# Nanobody design against a DUF6876 domain-containing protein

The target is a bacterial DUF6876 domain-containing protein.

Target sequence: MSDLLPIASRNQYTDGVQYLAEHGEAYWLIDAIASWQTDPRVSQDAMLQQFQFWTLTVNDDHSARLVCERDEGNVALTQDIPFTDFPLKRVKLYFQNGVVLLPSEY

Starting nanobody, numbered sequentially rather than by an antibody scheme: QWQLVESGGGLVQAGGSLRLSCTASGFTFDFLMMGWYRQTAGNEREWVAFIFRNGNTAYADSVKGRFTISRDNAKNTVYLQMNSLKPEDTAVYYCAARDLRLGDKRHWGQGTPVTVSS

The two are predicted to dock like this:
Amino acid sequence: MSDLLPIASRNQYTDGVQYLAEHGEAYWLIDAIASWQTDPRVSQDAMLQQFQFWTLTVNDDHSARLVCERDEGNVALTQDIPFTDFPLKRVKLYFQNGVVLLPSEY
Amino acid sequence: QWQLVESGGGLVQAGGSLRLSCTASGFTFDFLMMGWYRQTAGNEREWVAFIFRNGNTAYADSVKGRFTISRDNAKNTVYLQMNSLKPEDTAVYYCAARDLRLGDKRHWGQGTPVTVSS
């Protein structure tokens, strides 16, 4: 059942990510990561199927960029975000085995 | 102070095999994403293989089916078994480690040269 449910499923992220999403009004960030998982650039990439490094960077003008890397400096995709109220200038998230998690939860 | 110590490089004939080892100290080994990169003269380092704490592995297309990465947590060591070596595998091979719990930057070993003669 849950293996066909996308990302909006609570079984798809950790308690720490849930806390971040609730307090930063950032469920959209979890949803964005999740929506990329069916894109061939992700689903057919050997490294990204084993581990994904996600970074959100928020600019002073409230625009942001979401980046997925295979490893440091090896960018697989970017997504420009015109506006966000996300409260941190930068956050890193991991995606592994269908789960969005914080580095501290690894 | 952390340390990554590589060994096992050398000269080998095409079609031969080598096993590289990298022992990590000063890390929490269980949290390390361990991997191998290689570099030829005039080129950027390219990733070869990675292994994660859960045992999952990823390989570059150029080595898939010929190289095998493994880890021994009791010995704080990662291995790269390189079979069916080709002259184009000639490079300096670097062990890399990144503590994923800390979100650390990638750390590098000193490199071990591998030469595959035709």

All structures and binding effects described here come from computed models of the complex, not from measurements.

## 1. Arg53Lys

The starting nanobody is the first template, the design on which a candidate is built and against which it is compared. Its CDR2 residue Arg53, here replaced by lysine, rests against target Tyr106 and hydrogen-bonds to that residue's backbone.

Predicted binding is weaker, so arginine stays. Lys53 still touches Tyr106 but loses the hydrogen bond, and binder Arg101 loses its contacts with target Ser104 and Tyr106. Positive charge alone seems insufficient here.

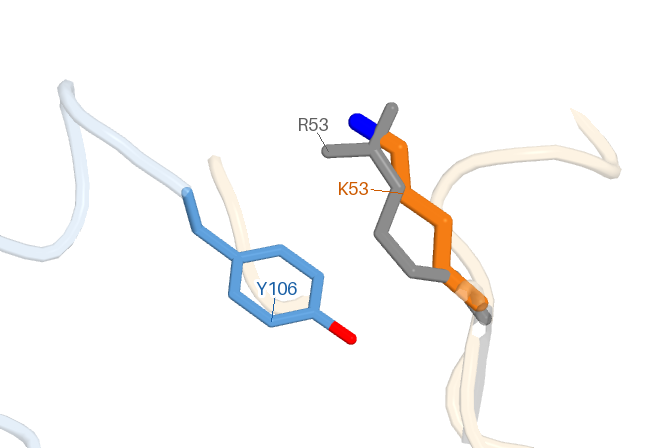
Arg53Lys beside target Tyr106, with the old side chain in gray, the new one in orange and the target in blue. In every panel, a dashed line is a polar contact in that particular model; only those that persist from model to model count as bonds in the text.

## 2. Phe52Tyr and Lys105Leu

Binder Phe52, in CDR2, lies against target Met47, Gln50 and Phe51, while Lys105, in CDR3, only grazes target Glu72. They become tyrosine and leucine.

The predicted effect is strongly negative, and neither is kept. The model finds no reliable placement for the nanobody. An added hydroxyl might suit the largely nonpolar surroundings of position 52 poorly, but the two substitutions cannot be judged separately.

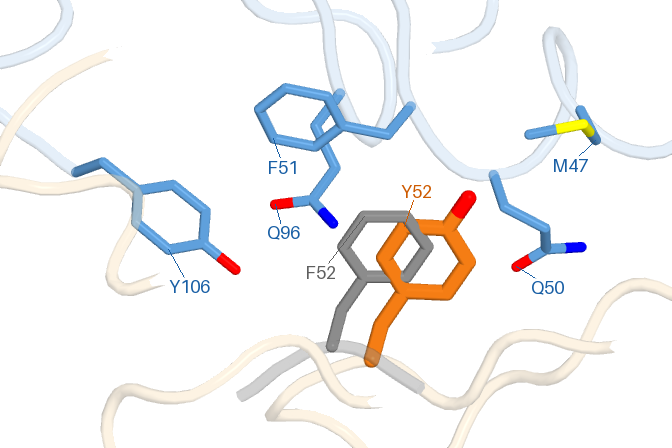
Phe52Tyr among target Met47, Gln50, Phe51, Gln96 and Tyr106.

## 3. Arg101Lys

Lysine replaces CDR3 residue Arg101, which contacts target Ser104 and hydrogen-bonds to the backbone of target Tyr106.

This substitution is predicted to be highly damaging and is dropped. No dependable bound structure emerges. Since the charge is preserved, the position probably depends on arginine's longer reach or its flat guanidinium group, which can donate hydrogen bonds in several directions.

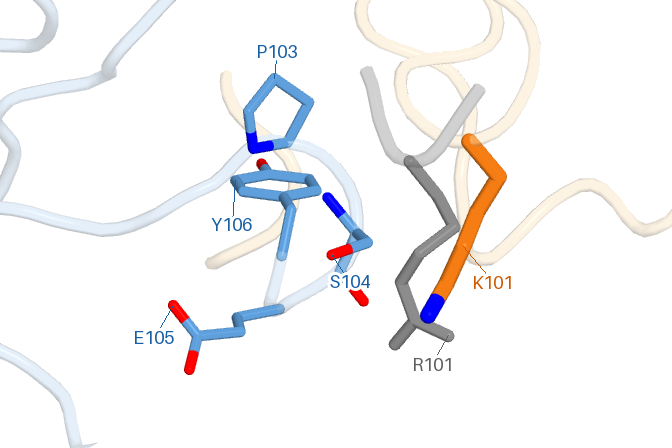
Arg101Lys laid onto the template's pose, near target Pro103, Ser104, Glu105 and Tyr106.

## 4. Arg98Val

In CDR3, Arg98 leans on target Phe53 and forms a salt bridge with target Asp71, although it also sits near the positive charge of target Lys92. This candidate puts valine there.

Predicted binding is much weaker, with no trustworthy pose, and Arg98 remains. A short, neutral side chain cannot form the salt bridge, a loss that likely outweighs any relief of repulsion from Lys92.

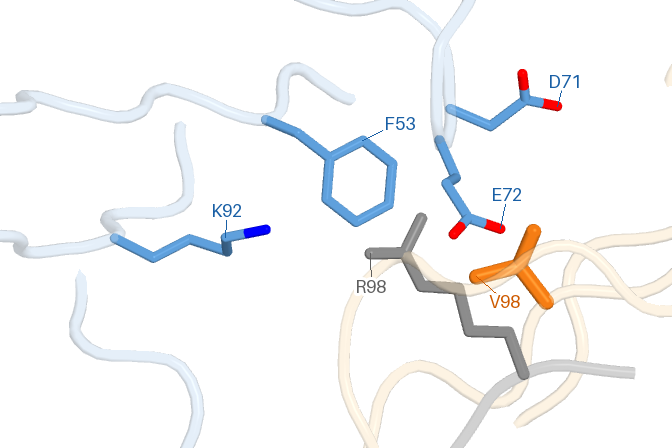
Arg98Val with target Phe53, Asp71, Glu72 and Lys92.

## 5. Phe31Leu

Phe31, in CDR1, makes only glancing contact with target Tyr106. It is exchanged for leucine.

The predicted effect is large and negative, so the template stands. The complex can no longer be modelled with confidence, which so slight a contact does not explain. The ring may help support the nanobody's own loops.

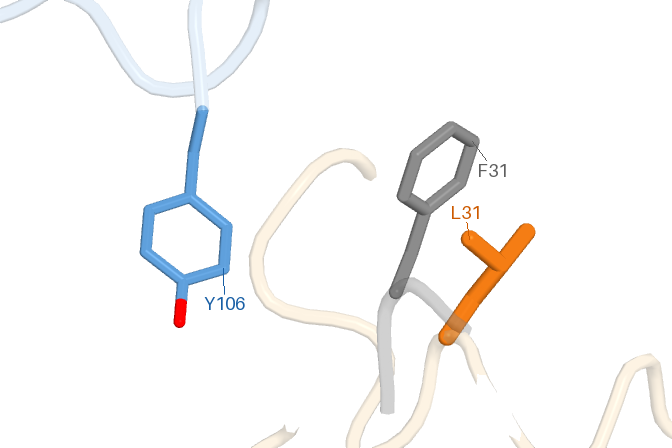
Phe31Leu next to target Tyr106.

## 6. Leu100Gln

Glutamine takes the place of CDR3 residue Leu100, which nestles among target Phe51, Phe53, Tyr94 and Tyr106 while its backbone hydrogen-bonds to Tyr94.

Predicted binding is far weaker, and the candidate is set aside without a credible bound pose. A polar amide is costly to remove from water and is probably a poor match for this cluster of aromatic rings.

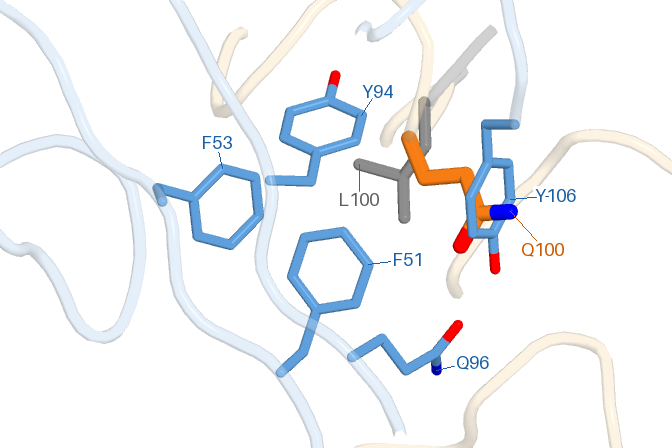
Leu100Gln superimposed on the template's pose, among target Phe51, Phe53, Tyr94 and Tyr106.

## 7. Arg101Lys and Lys105Pro

Two CDR3 residues change together. Arg101, which meets target Ser104 and the Tyr106 backbone, becomes lysine, and Lys105, at the fringe of target Glu72, becomes proline.

The pair is predicted to be severely damaging and is discarded. The nanobody's placement is uncertain. Arg101Lys does comparable harm alone, so little can be learned about the proline.

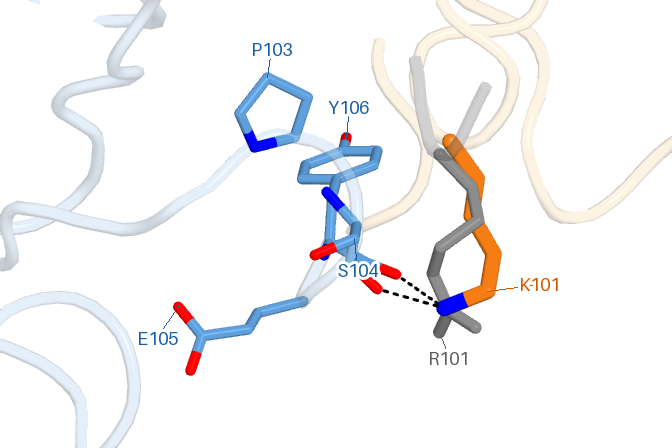
Arg101Lys beside the target stretch from Pro103 to Tyr106.

## 8. Phe50Leu and Lys105Arg

Phe50, in CDR2, touches target Met47 and Asp71 and becomes leucine. Lys105, in CDR3, brushes target Glu72 and becomes arginine.

Predicted binding is stronger, and this candidate becomes the template. Leu50 keeps the contact with Met47 but leaves Asp71, while Arg105 still only skims Glu72. Binder Trp47 gains a contact with target Ala46, and binder Arg98 is no longer close to target Lys92. A smaller side chain at position 50 may let the surfaces settle together, although neither substitution can be credited alone.

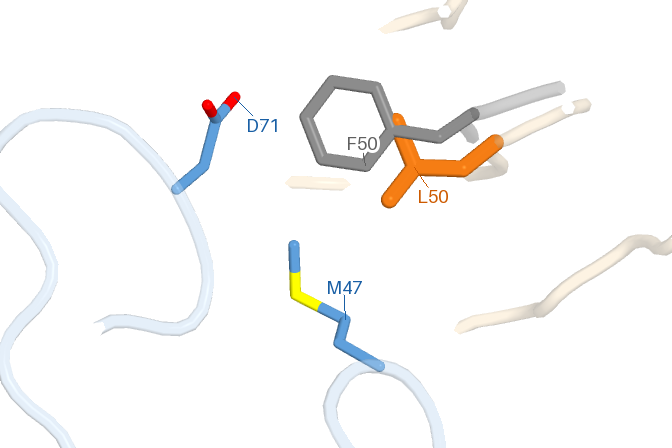
Phe50Leu with target Met47 and Asp71.

## 9. Thr57His and Arg98Pro

Histidine replaces CDR2 residue Thr57, which scarcely reaches target Gln50. Proline replaces Arg98, the CDR3 partner of target Phe53 and Asp71.

Together they have a strongly negative predicted effect and are not adopted. No convincing complex is found. Like valine, proline removes the salt bridge, and it also constrains the backbone. That makes it the likelier cause, though the histidine may contribute.

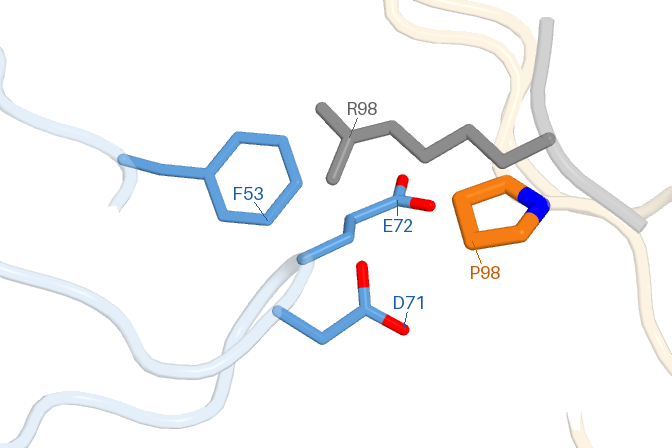
Arg98Pro laid onto the template's pose, near target Phe53, Asp71 and Glu72.

## 10. Leu100Ile

Binder Leu100, surrounded by target Phe51, Phe53, Tyr94 and Tyr106, is changed to its isomer isoleucine.

Predicted binding is much weaker, so leucine is retained. Ile100 touches the same rings and keeps the backbone hydrogen bond to Tyr94, leaving the result unexplained by contacts. Branching closer to the backbone may spoil the fit or strain the loop.

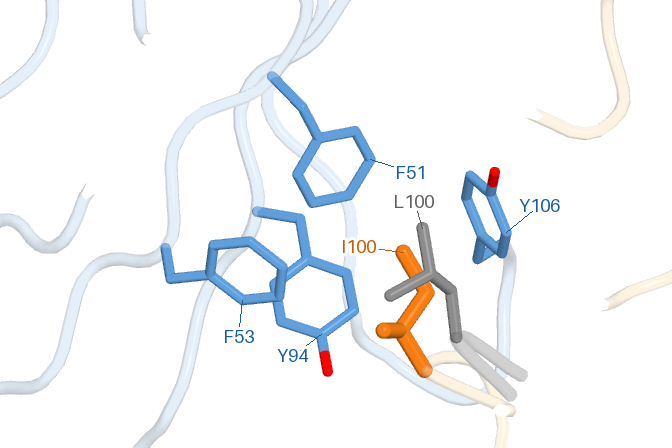
Leu100Ile among target Phe51, Phe53, Tyr94 and Tyr106.

## 11. Leu100Lys and Arg101Lys

Lysines replace two CDR3 neighbours: Leu100, in the target's aromatic cluster, and Arg101, which in this template lies against target Ser104 and Tyr106 and bonds to the latter's backbone.

This combination is predicted to be very damaging and is left behind. It yields no reliable pose. Burying a charge among the rings is probably costly, but Arg101Lys could account for the outcome by itself.

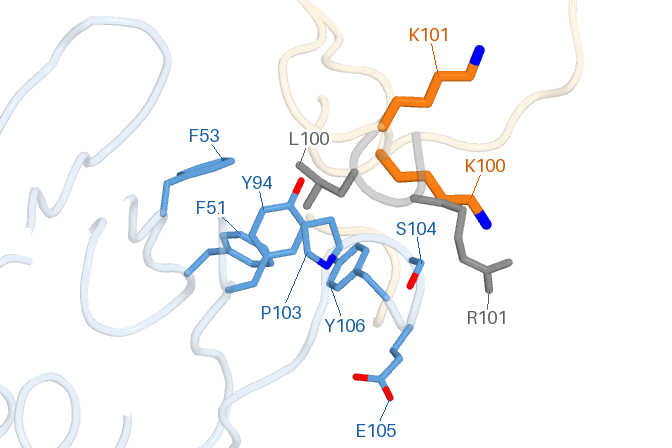
Leu100Lys and Arg101Lys with target Phe51, Phe53, Tyr94, Ser104 and Tyr106.

## 12. Arg101Tyr and Arg105Ser

Here binder Arg101, in contact with target Ser104 and Tyr106, becomes tyrosine. Binder Arg105, marginally in touch with target Glu72, becomes serine.

The predicted effect is sharply negative, and both arginines stay. The model cannot settle on a bound arrangement. Tyrosine offers bulk without arginine's charge or hydrogen-bonding pattern, which is a plausible cause, although the serine's share is unknown.

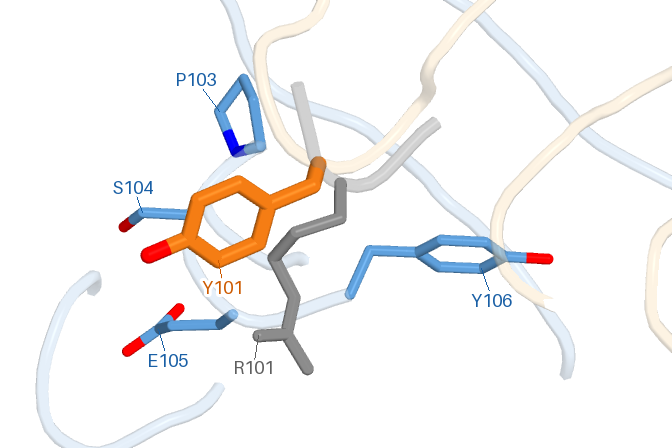
Arg101Tyr near target Pro103, Ser104, Glu105 and Tyr106.

## 13. Ala58Val and Arg101Lys

Ala58, in CDR2, lightly touches target Ala46, Met47 and Gln50. It becomes valine, while binder Arg101, beside target Ser104 and Tyr106, becomes lysine.

Predicted binding is far weaker, and the template is unchanged. The pose is too uncertain to interpret. With Arg101Lys present, the result cannot show whether valine would fit at position 58.

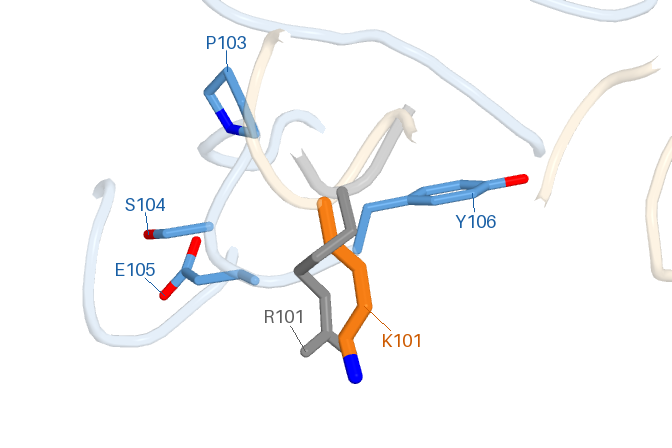
Arg101Lys with target residues Pro103 through Tyr106.

## 14. Thr57Tyr

Tyrosine is substituted for Thr57, the CDR2 residue that just brushes target Gln50.

The substitution is predicted to be advantageous and joins the template. Tyr57 hydrogen-bonds to Gln50 through its own backbone. Binder Asn56 gains packing against Gln50 and a hydrogen bond to its backbone. Target Ala46 now meets binder Ala58 instead of Trp47, and binder Arg106 loses its packing against target Asp71. The benefit seems to come from repositioning this part of CDR2, with no direct contact from the new ring.

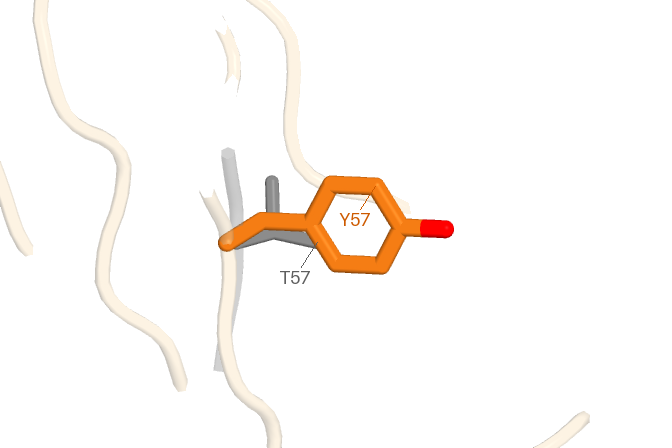
Thr57Tyr, with no target residue close enough to be drawn.

## 15. Ala58Arg and Arg101Leu

In the current template, binder Ala58 sits against target Ala46 and binder Arg101 against target Ser104. They become arginine and leucine, respectively.

A strongly negative predicted effect rules out the pair, and no dependable complex results. Arginine may be too large for the space beside Ala46, while leucine lacks the reach and polar tip of Arg101. Either or both could be responsible.

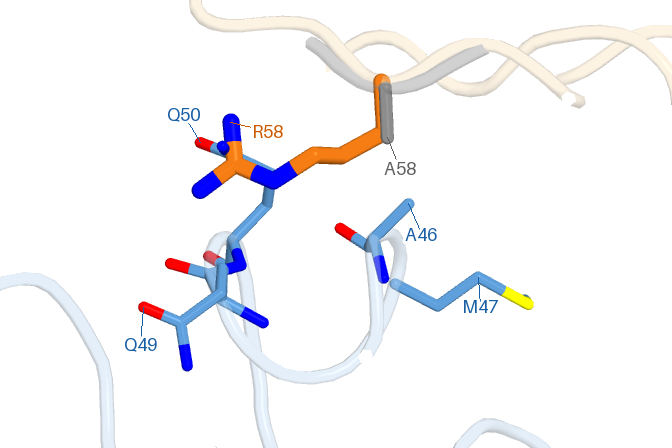
Ala58Arg superimposed on the template's pose, near target Ala46, Met47, Gln49 and Gln50.

## 16. Leu100Met

This candidate places methionine at CDR3 position 100, where leucine contacts target Phe51, Phe53, Tyr94 and Tyr106.

Methionine is predicted to be highly damaging and is not kept. It preserves those contacts and the backbone hydrogen bond to Tyr94, while binder Ala58 loses its contact with target Ala46. That hardly explains so large an effect. Taken with isoleucine, it suggests that the site prefers leucine's particular shape as well as its nonpolar character.

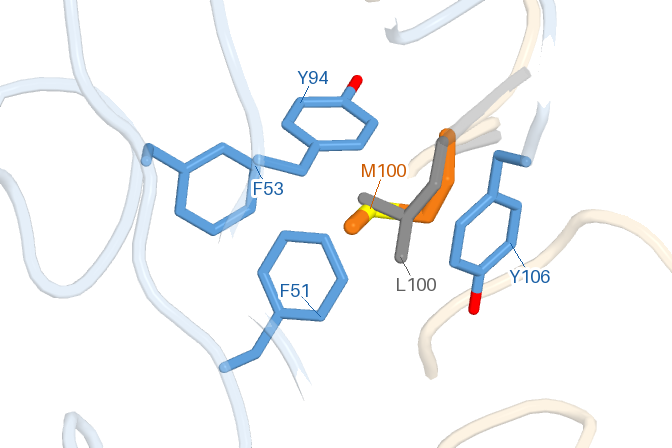
Leu100Met among target Phe51, Phe53, Tyr94 and Tyr106.

## 17. Gly103Asp

Gly103, in CDR3, has no side chain and only faint contact with target Tyr94. It becomes aspartate.

The predicted effect is positive, and the substitution is carried forward. Asp103 forms a salt bridge with target Lys92, hydrogen-bonds to Tyr94 and rests against Lys92 and target Pro103. Binder Arg98 is again close to Lys92, but the new carboxylate probably offsets that repulsion while adding polar contacts that glycine cannot make.

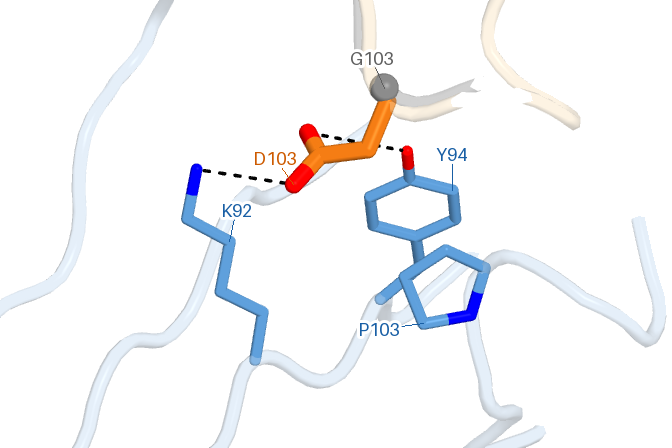
Gly103Asp with target Lys92, Tyr94 and Pro103.

## 18. Met33Leu and Phe52Leu

Leucines replace CDR1 residue Met33, which touches target Phe53, and CDR2 residue Phe52, which now touches target Gln50 and Phe51.

The pair is predicted to be tolerated, with binding about unchanged, so the template stays. Both leucines keep the old contacts, Leu33 also reaches Phe51, and binder Leu50 meets Gln50. However, binder Arg53 loses its hydrogen bond to target Tyr106, and binder Asn56 loses its packing against Gln50 and its hydrogen bond to target Asn97. Gains and losses appear to cancel.

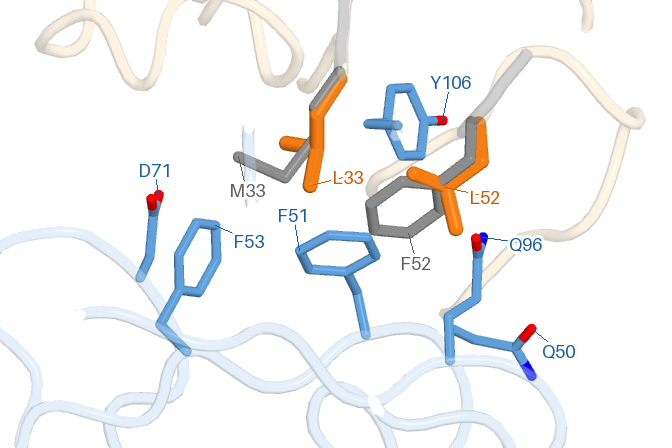
Met33Leu and Phe52Leu with target residues including Gln50, Phe51, Phe53 and Tyr106.

## What the target wants from a binder

The best design is candidate 17, which carries Phe50Leu, Thr57Tyr, Gly103Asp and Lys105Arg. Its interface is modelled with confidence, and its predicted binding is much stronger than that of the starting nanobody.

Final sequence: QWQLVESGGGLVQAGGSLRLSCTASGFTFDFLMMGWYRQTAGNEREWVALIFRNGNYAYADSVKGRFTISRDNAKNTVYLQMNSLKPEDTAVYYCAARDLRLDDRRHWGQGTPVTVSS

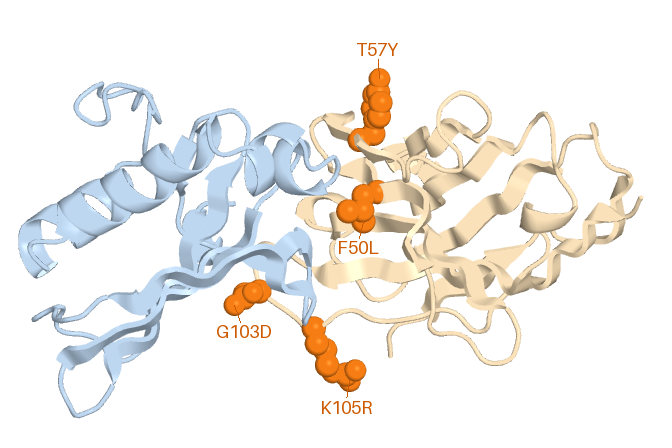
The whole final complex, with the target in pale blue, the binder in pale orange and the side chains that differ from the start as orange spheres.

The predictions favor a CDR3 built around leucine at position 100, seated among target Phe51, Phe53, Tyr94 and Tyr106. On either side they favor arginine: at 98 to pair with target Asp71, and at 101 to reach target Ser104 and the Tyr106 backbone. Aspartate at 103 complements target Lys92 and Tyr94. Binder Tyr37 and Arg106 also engage Asp71, although no candidate tests them.

In CDR2, the predictions favor arginine at 53 for hydrogen bonding to the target's Tyr106 backbone, and tyrosine at 57, which appears to help the loop engage target Gln50. Leu50 and CDR3 Arg105 are supported only as a pair. Binder positions 33 and 52 allow some nonpolar variation, accepting leucines together, whereas position 31 prefers phenylalanine to leucine despite its slight contact.

The models argue against removing the Arg98 salt bridge, placing a polar side chain in the aromatic cluster, or assuming that a similar residue will serve. Lysine at 53 or 101 and isoleucine or methionine at 100 all weaken predicted binding. The clearest predicted gains come from leaving these anchors intact and changing nearby positions, such as 57 and 103, that initially make little contact with the target.